The target was bacterial menaquinone-dependent protoporphyrinogen oxidase.

Target sequence: MEIKVLVTYASMHGSTQEVAEDIAATLRSQGVEVDLRSIRAVRSLEGYRAAVLGAPFYMFHWHTDARRFLVRFQRELTSGLPIAIFAGGPIEDSNEQWRDRRSDLDKELAKFPWLTPVSVQLIGGKFDPARLRFPYNLIPAMRNMPANDLRDWAVIRAWASALPEKFQLVVSH

Starting nanobody, numbered sequentially along the chain: QLQLVESGGGLVQAGGSMRLSCAASRNILAYALGWHRQAPGKQRELVAKISVLGTDYADSVKGRFTISRDNTKNTVYLQMNSLKVEDTAVYYCAAEVLGFGTAYWGQGTQVTVSS

In silico complex, binder last:
Amino acid sequence: MEIKVLVTYASMHGSTQEVAEDIAATLRSQGVEVDLRSIRAVRSLEGYRAAVLGAPFYMFHWHTDARRFLVRFQRELTSGLPIAIFAGGPIEDSNEQWRDRRSDLDKELAKFPWLTPVSVQLIGGKFDPARLRFPYNLIPAMRNMPANDLRDWAVIRAWASALPEKFQLVVSH
Amino acid sequence: QLQLVESGGGLVQAGGSMRLSCAASRNILAYALGWHRQAPGKQRELVAKISVLGTDYADSVKGRFTISRDNTKNTVYLQMNSLKVEDTAVYYCAAEVLGFGTAYWGQGTQVTVSS
């Protein structure tokens, strides 16, 4: 029996992509076959037993590609394909930022009342002025901001390790 | 820590105009800034946003509201024309590091549009 999971992401600067890569590696270490693809490269959900969808907040909204993914695949997601969701969040480590970003994520997901994710995880963000992608790398004010990385890899790996059970997967030896 | 202070709210008759201001405590070039509003009993919604990369508006305010900024004063403005009773809300200025999810919020300013 082929058990294949889609791990799909949008990323502005690479930090959410790195989280998706680590989630995929964690699932693979548990014997799960994983396709890791950017959202824009996903053509169909046929052949997957589950999906993991991740994206950062951008311009006061959860990334447009993630929202469009939910609309595009509504039929599959309401037909019993389990989905787990993660979102890139704060680059400032305060209780208010974590609470507010989780509330914003919940409000974004509430726009899809048909959606019942098996798990939703807010993860810390990373700001690295030396690694900004175009066009952000051309903005002098951003290059001068201090670096920060709030990604907790132990939390991310623990979350990912719990997903096969939440997806009700049977993993072969 | 970025601090934001809104001003310019108040009472206005339907069809009237009002300009809101949001003063930032530091240079705003690395930030996306937005105006949000929360009407009684409703969720807070984004009305307009601006950054060095451009502007965008909620459909409900396109053609009536204009967001602008003055980088020398670290200030963002919302010009609201053709106001409707439905525009009655507390208006909040918010900023986030451009392309990242950390946001800073002002305390809000009340806009009341009477019929």

All structures and binding effects here are computed predictions that would still need experimental testing.

## Trial 1

The mutations were V to L at position 97 and G to S at position 101, both in CDR3. Binder V97 had rested against target I91, F127 and M145, and the G101 backbone had hydrogen-bonded to target R101. Predicted binding was about unchanged, and the starting design remained the parent sequence. The leucine added target M142 and the serine bonded to the backbone of target F57 and G88, but packing lost by binder F100 and T102 may have offset these gains.

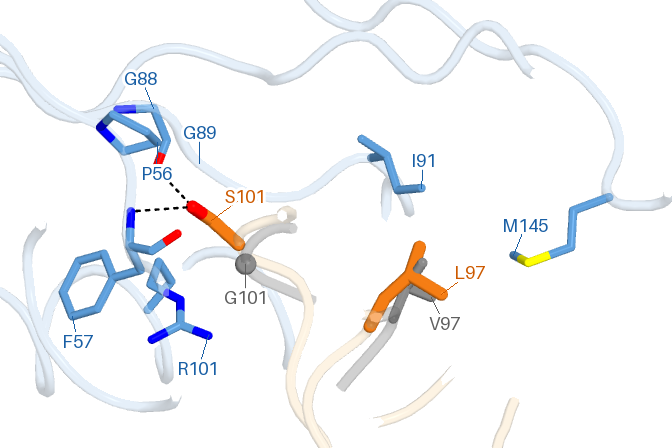
G to S at position 101 and V to L at position 97 (old side chains gray, new orange), with target F57, G88, I91, R101 and M145 in blue. Each close-up shows one of several predicted models, with close polar atoms joined by dashes; some don't hold up in repeat predictions, and the text doesn't count them.

## Trial 2

S to L at position 51 (CDR2) and A to V at position 95 (CDR3) enlarged residues that had only grazed target M59 and F60, respectively. The variant was far inferior by the score. It could not be placed reliably on the target, so no contacts explained the result.

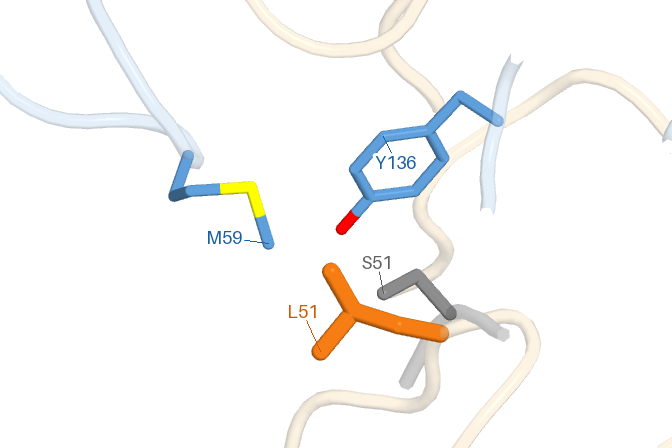
S to L at position 51, with target M59 and Y136.

## Trial 3

Three CDR3 mutations came together: G to W at position 101, T to Y at position 102 and A to Q at position 103. The original stretch had hydrogen-bonded to target R101, I91, E92 and Q97. The set was predicted to impair binding severely. No dependable complex emerged, perhaps because this segment lay too close to the target to hold three larger side chains.

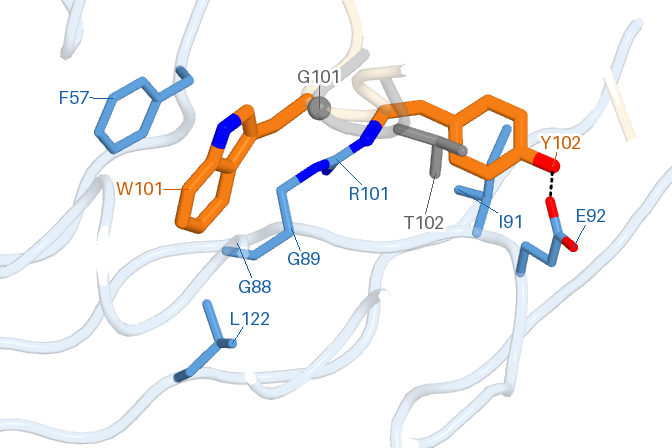
G to W at position 101 and T to Y at position 102, with target G89, I91, E92 and R101.

## Trial 4

This trial combined A to Y at position 32 (CDR1) with L to Y at position 98 and F to I at position 100 (CDR3). The alanine had touched target M59 and F60, the leucine target Y136 and M142, and the phenylalanine a pocket of target H13, I91, K126, F127, L132 and M142. By the score, the result was far inferior. Its placement was uncertain, leaving crowding at binder position 32 and an underfilled pocket as possible causes.

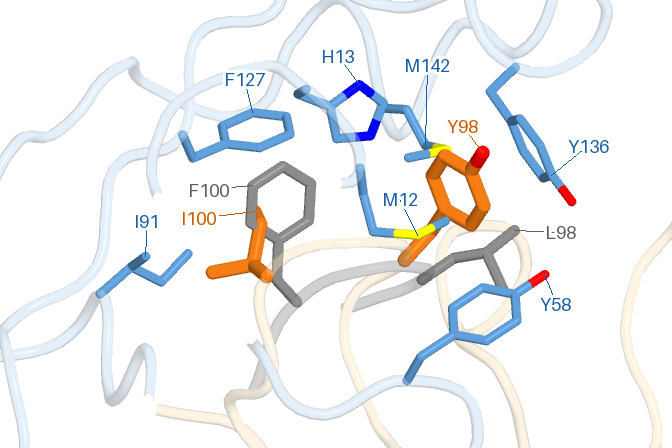
F to I at position 100 and L to Y at position 98, with target H13, F127, Y136 and M142.

## Trial 5

E to D at position 96, in CDR3, accompanied L to Y at position 98. Binder E96 had hydrogen-bonded to the backbone of target M59 and F60, while binder L98 lay against target Y136 and M142. The pair was predicted to improve binding and was carried into the parent sequence.

The shorter aspartate kept the bond to target M59. The tyrosine retained the leucine's partners, reached target M59 and bonded through its backbone to target H13. Broader coverage by the ring may have helped, although neither mutation was tested alone.

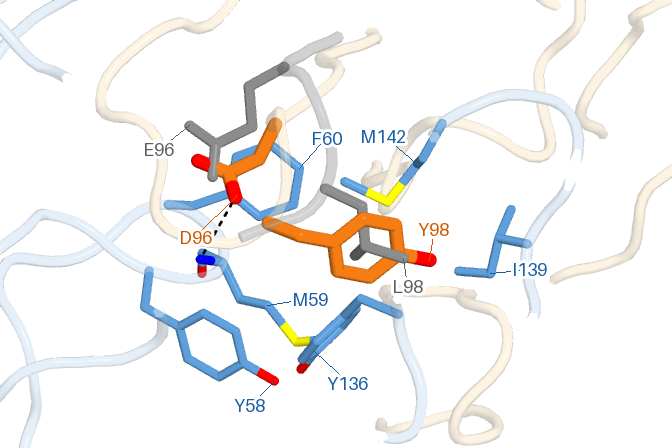
L to Y at position 98 and E to D at position 96, with target M59, F60, Y136 and M142.

## Trial 6

The mutations were D to I at position 96 and F to I at position 100. Binder D96 had bonded to the target M59 backbone, and binder F100 had filled the pocket around target F127. Predicted binding was greatly impaired, with no trustworthy pose. Isoleucine offers neither a side-chain hydrogen bond nor a flat ring, so either loss could have mattered.

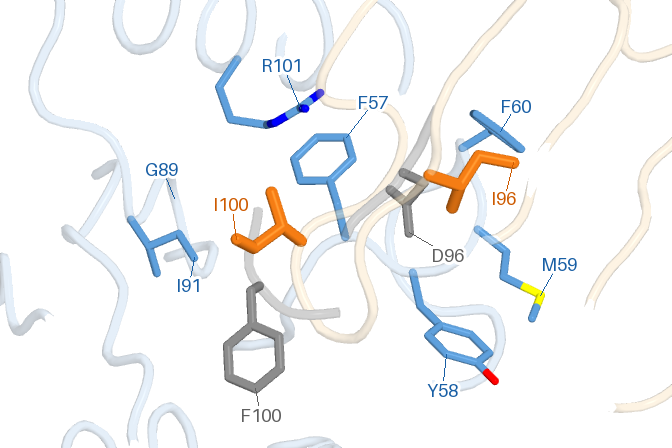
F to I at position 100 and D to I at position 96, laid onto the parent's pose, with target M59, F60, I91 and R101.

## Trial 7

Y to F at position 98 was paired with G to A at position 101. The tyrosine had contacted target H13, M59, Y136 and M142, and the glycine backbone had bonded to target R101. This variant proved far inferior by the score. Both new side chains found packing partners, but the hydrogen bonds to target H13 and R101 disappeared. Since both had come from the binder's backbone, the loop had probably shifted.

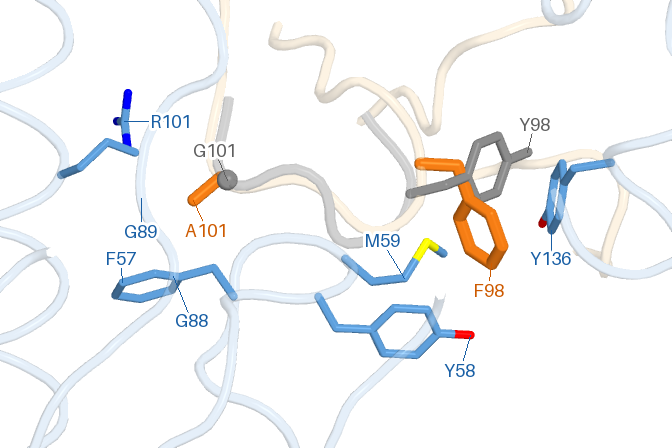
Y to F at position 98 and G to A at position 101, with target Y58, M59, G89, R101 and Y136.

## Trial 8

A to F at position 30 (CDR1) came with F to V at position 100. The alanine had met target A141 and M142, beside the pocket holding binder F100. The mutations were predicted to impair binding heavily, and the complex was left unresolved. Valine was plausibly too small for the pocket, though the added CDR1 bulk could also have interfered.

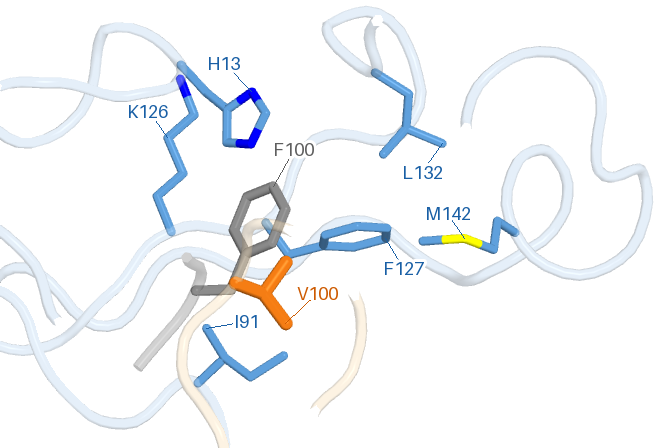
F to V at position 100, with target H13, I91, K126, F127, L132 and M142.

## Trial 9

The mutations were L to E at position 29 (CDR1), D to E at position 96 and Y to F at position 98. The leucine had brushed target I139 and A141, while the other two had hydrogen-bonded to target M59 and H13, respectively. The combination was inferior by the score. Binder E96 formed a salt bridge with target R101, but binder F98 lacked the bond to target H13. That loss, or the charge of binder E29 beside nonpolar target A141, may have outweighed the bridge.

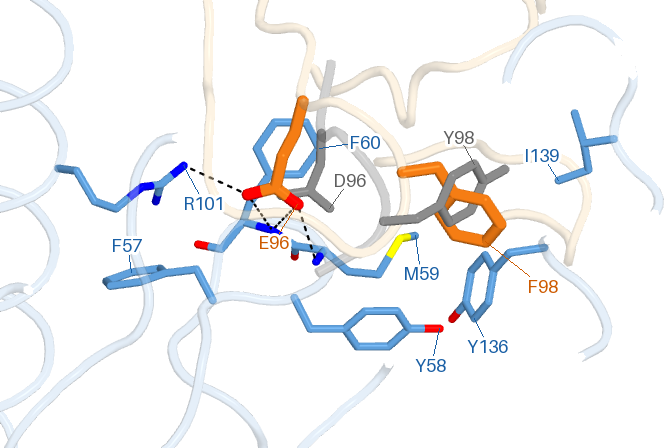
Y to F at position 98 and D to E at position 96, with target M59, F60, R101 and Y136.

## Trial 10

N to W at position 27 (CDR1) and D to Y at position 96 introduced two aromatic residues. The asparagine had touched target A141, and the aspartate target M59 and F60. Binding was predicted to be strongly impaired. No reliable arrangement was found; a ring at binder position 96 may have fitted poorly where a carboxylate had met the target backbone.

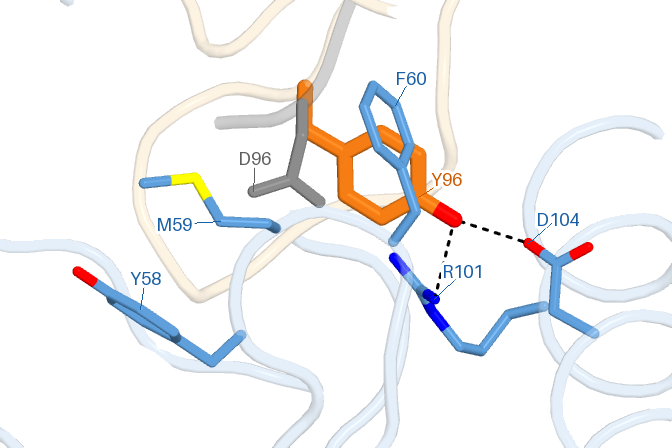
D to Y at position 96, with target M59, F60, R101 and D104.

## Trial 11

This trial made F to Y at position 100, G to Q at position 101 and T to D at position 102. The phenylalanine had occupied the pocket, and its neighbors had bonded to target R101 and I91. The variant was far inferior by the score. Binder Y100 gained a hydrogen bond to target H13 but lost target L132, and binder D102 sat near target E92. Burying a hydroxyl and bringing two acids together were both plausible costs.

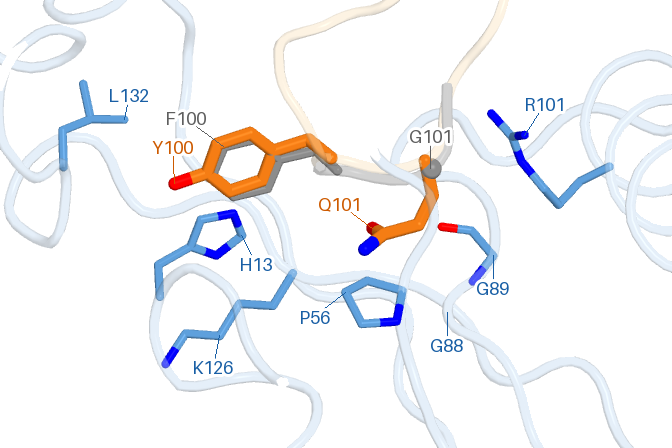
F to Y at position 100 and G to Q at position 101, with target H13, G89, R101, K126 and L132.

## Trial 12

D to Y at position 96 and F to E at position 100 replaced the acid bonded to target M59 and the ring beside target F127. A large impairment of binding was predicted, without a credible pose. A mostly nonpolar pocket would be expected to disfavor glutamate, though the tyrosine may have contributed too.

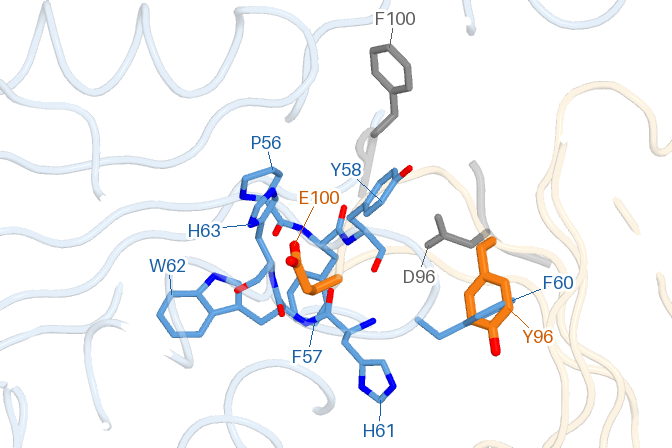
F to E at position 100 and D to Y at position 96, laid onto the parent's pose, with target F57, Y58, F60 and H61.

## Trial 13

L to I at position 29 was combined with D to L at position 96. Binder L29 had skimmed target I139 and A141, and binder D96 had bonded to target M59. By the score this pair was far inferior, and its orientation on the target was unclear. With the other mutation conservative and peripheral, loss of the acid was the likelier cause.

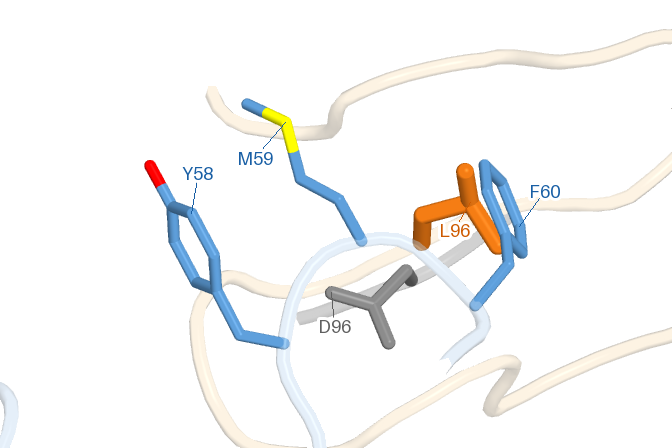
D to L at position 96, laid onto the parent's pose, with target Y58, M59 and F60.

## Trial 14

The mutations were S to F at position 51 and A to V at position 103. The serine had scarcely reached target M59, and the alanine backbone had bonded to target Q97. The variant was roughly level by the score and was not kept. The phenylalanine settled against target M59 and the valine against target F60 and R101. Binder L53 lost target M59, so some of the new packing may merely have replaced old.

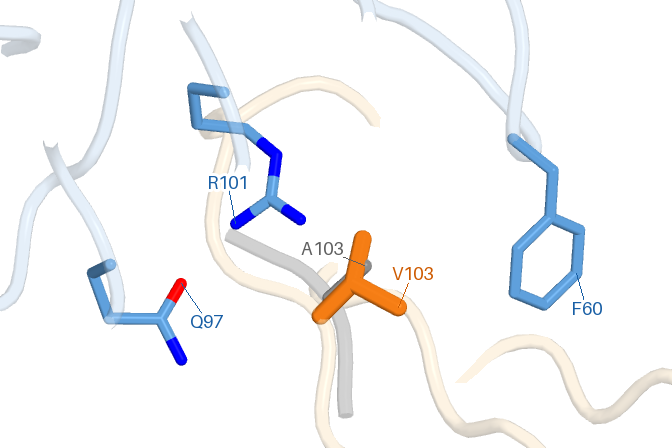
A to V at position 103, with target F60, Q97 and R101.

## Trial 15

K to V at position 49 (CDR2) joined D to E at position 96 and A to R at position 103. The lysine had leaned on target M59, the aspartate had bonded to that residue's backbone, and the alanine had bonded to target Q97. Superior by the score, this variant became the parent sequence.

Binder V49 covered target M59 and F60. Salt bridges linked binder E96 to target R101 and binder R103 to target D104, although each new residue also lay near a like charge. Binder Y98 lost its bond to target H13. Paired charges and nonpolar packing probably outweighed these costs, but the contributions were not separated.

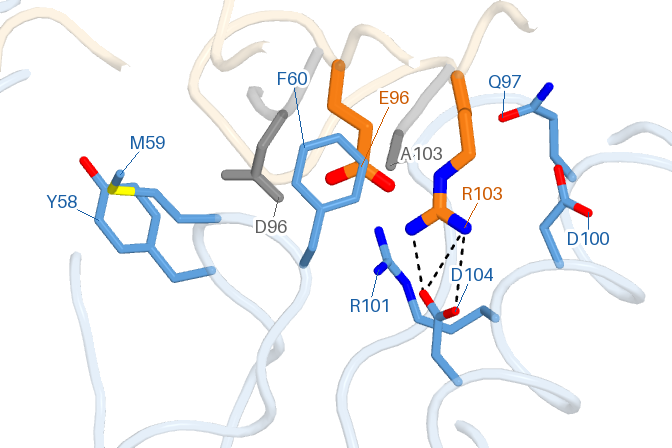
D to E at position 96 and A to R at position 103, with target F60, Q97, R101 and D104.

## Trial 16

V to K at position 49 came with T to L at position 102. The valine had contacted target M59 and F60, and the threonine had hydrogen-bonded to target E92. Together they were predicted to impair binding sharply. The lysine bonded to the target M59 backbone and touched target F60 and H61, while binder D56 lost its bond to that histidine. The leucine lay against target I91 and E92. Either a charge beside the nonpolar patch or the lost hydrogen bonds could have been responsible.

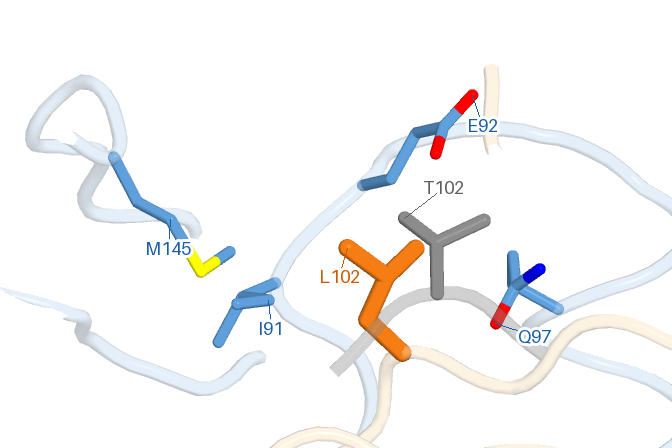
T to L at position 102, with target I91, E92, Q97 and M145.

## Trial 17

The mutations were L to E at position 29 and G to L at position 99 (CDR3). Binder L29 had rested on target I139, and binder G99 had shared a backbone hydrogen bond with target M59. The result was inferior by the score. Binder L99 reached target H13, Y58, Y136 and M142, but the backbone bond vanished and binder F100 lost target F127 and R101. The added bulk may have displaced the loop, while binder E29 put a charge against nonpolar target I139.

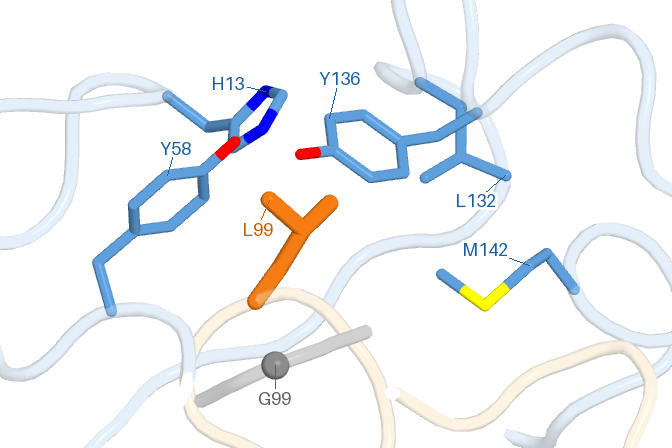
G to L at position 99, with the old binder laid onto the new pose, alongside target H13, Y58, Y136 and M142.

## Trial 18

Y to L at position 98 was paired with T to L at position 102. In the parent sequence, the tyrosine had touched target M142 and the threonine had bonded to target E92. The pair was predicted to improve binding, and both mutations were kept.

Binder L98 met target Y136, binder L102 met target I91 and E92, and binder F100 regained target K126, L132 and M142. Better seating of that ring was a plausible reason. Because leucine at position 102 was accepted here, the lysine became the stronger suspect in trial 16.

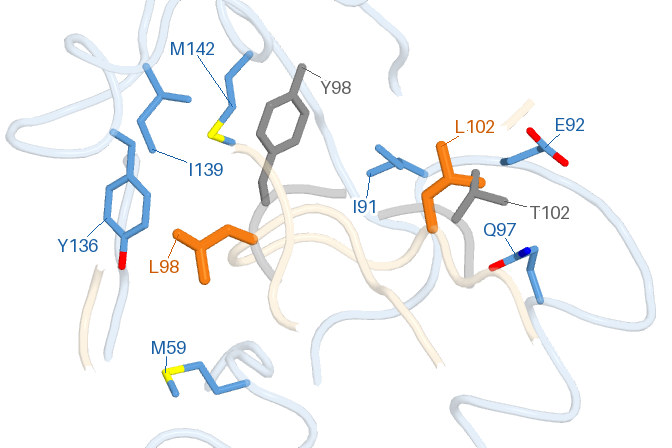
Y to L at position 98 and T to L at position 102, with target I91, E92, Y136 and M142.

## Final design

The best design came from trial 18: QLQLVESGGGLVQAGGSMRLSCAASRNILAYALGWHRQAPGKQRELVAVISVLGTDYADSVKGRFTISRDNTKNTVYLQMNSLKVEDTAVYYCAAEVLGFGLRYWGQGTQVTVSS

It was far superior to the start by the score, with a confidently predicted interface. Its net mutations were K to V at position 49, T to L at position 102 and A to R at position 103. Positions 96 and 98 had returned to their starting residues.

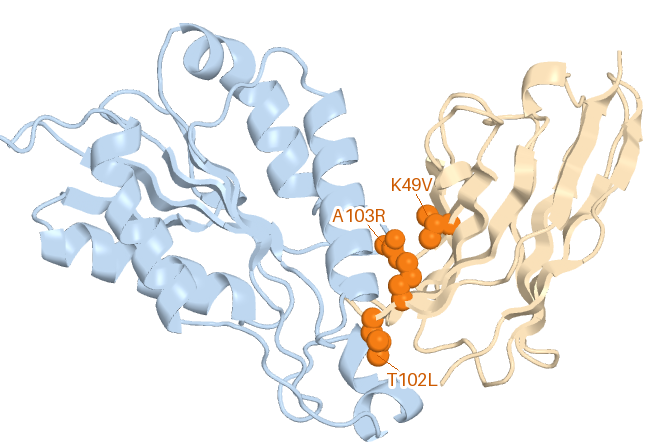
The whole final complex, with the target pale blue, the binder pale orange and side chains that differ from the start as orange spheres.

## What the predictions favored

The predictions favored phenylalanine at binder position 100, seated among target H13, I91, K126, F127, L132 and M142, and an acid, D or E, at binder position 96. Every variant departing from either was far inferior by the score, although each carried other mutations too.

Around target M59 and F60, the best design used largely nonpolar packing from binder A32, H36, L46, V49 and A94. Binder E96 and R103 complemented target R101 and D104, while binder L98 and L102 covered target Y136 and I91. Position 98 accepted leucine or tyrosine, depending on context.

Glycine was retained at binder positions 99 and 101, with serine tolerated at 101. The predictions disfavored combinations that put bulk at those positions, an acid at binder position 102 beside target E92, or glutamate at binder position 29. Extra contacts alone were not enough, and often came at the expense of existing packing or hydrogen bonds.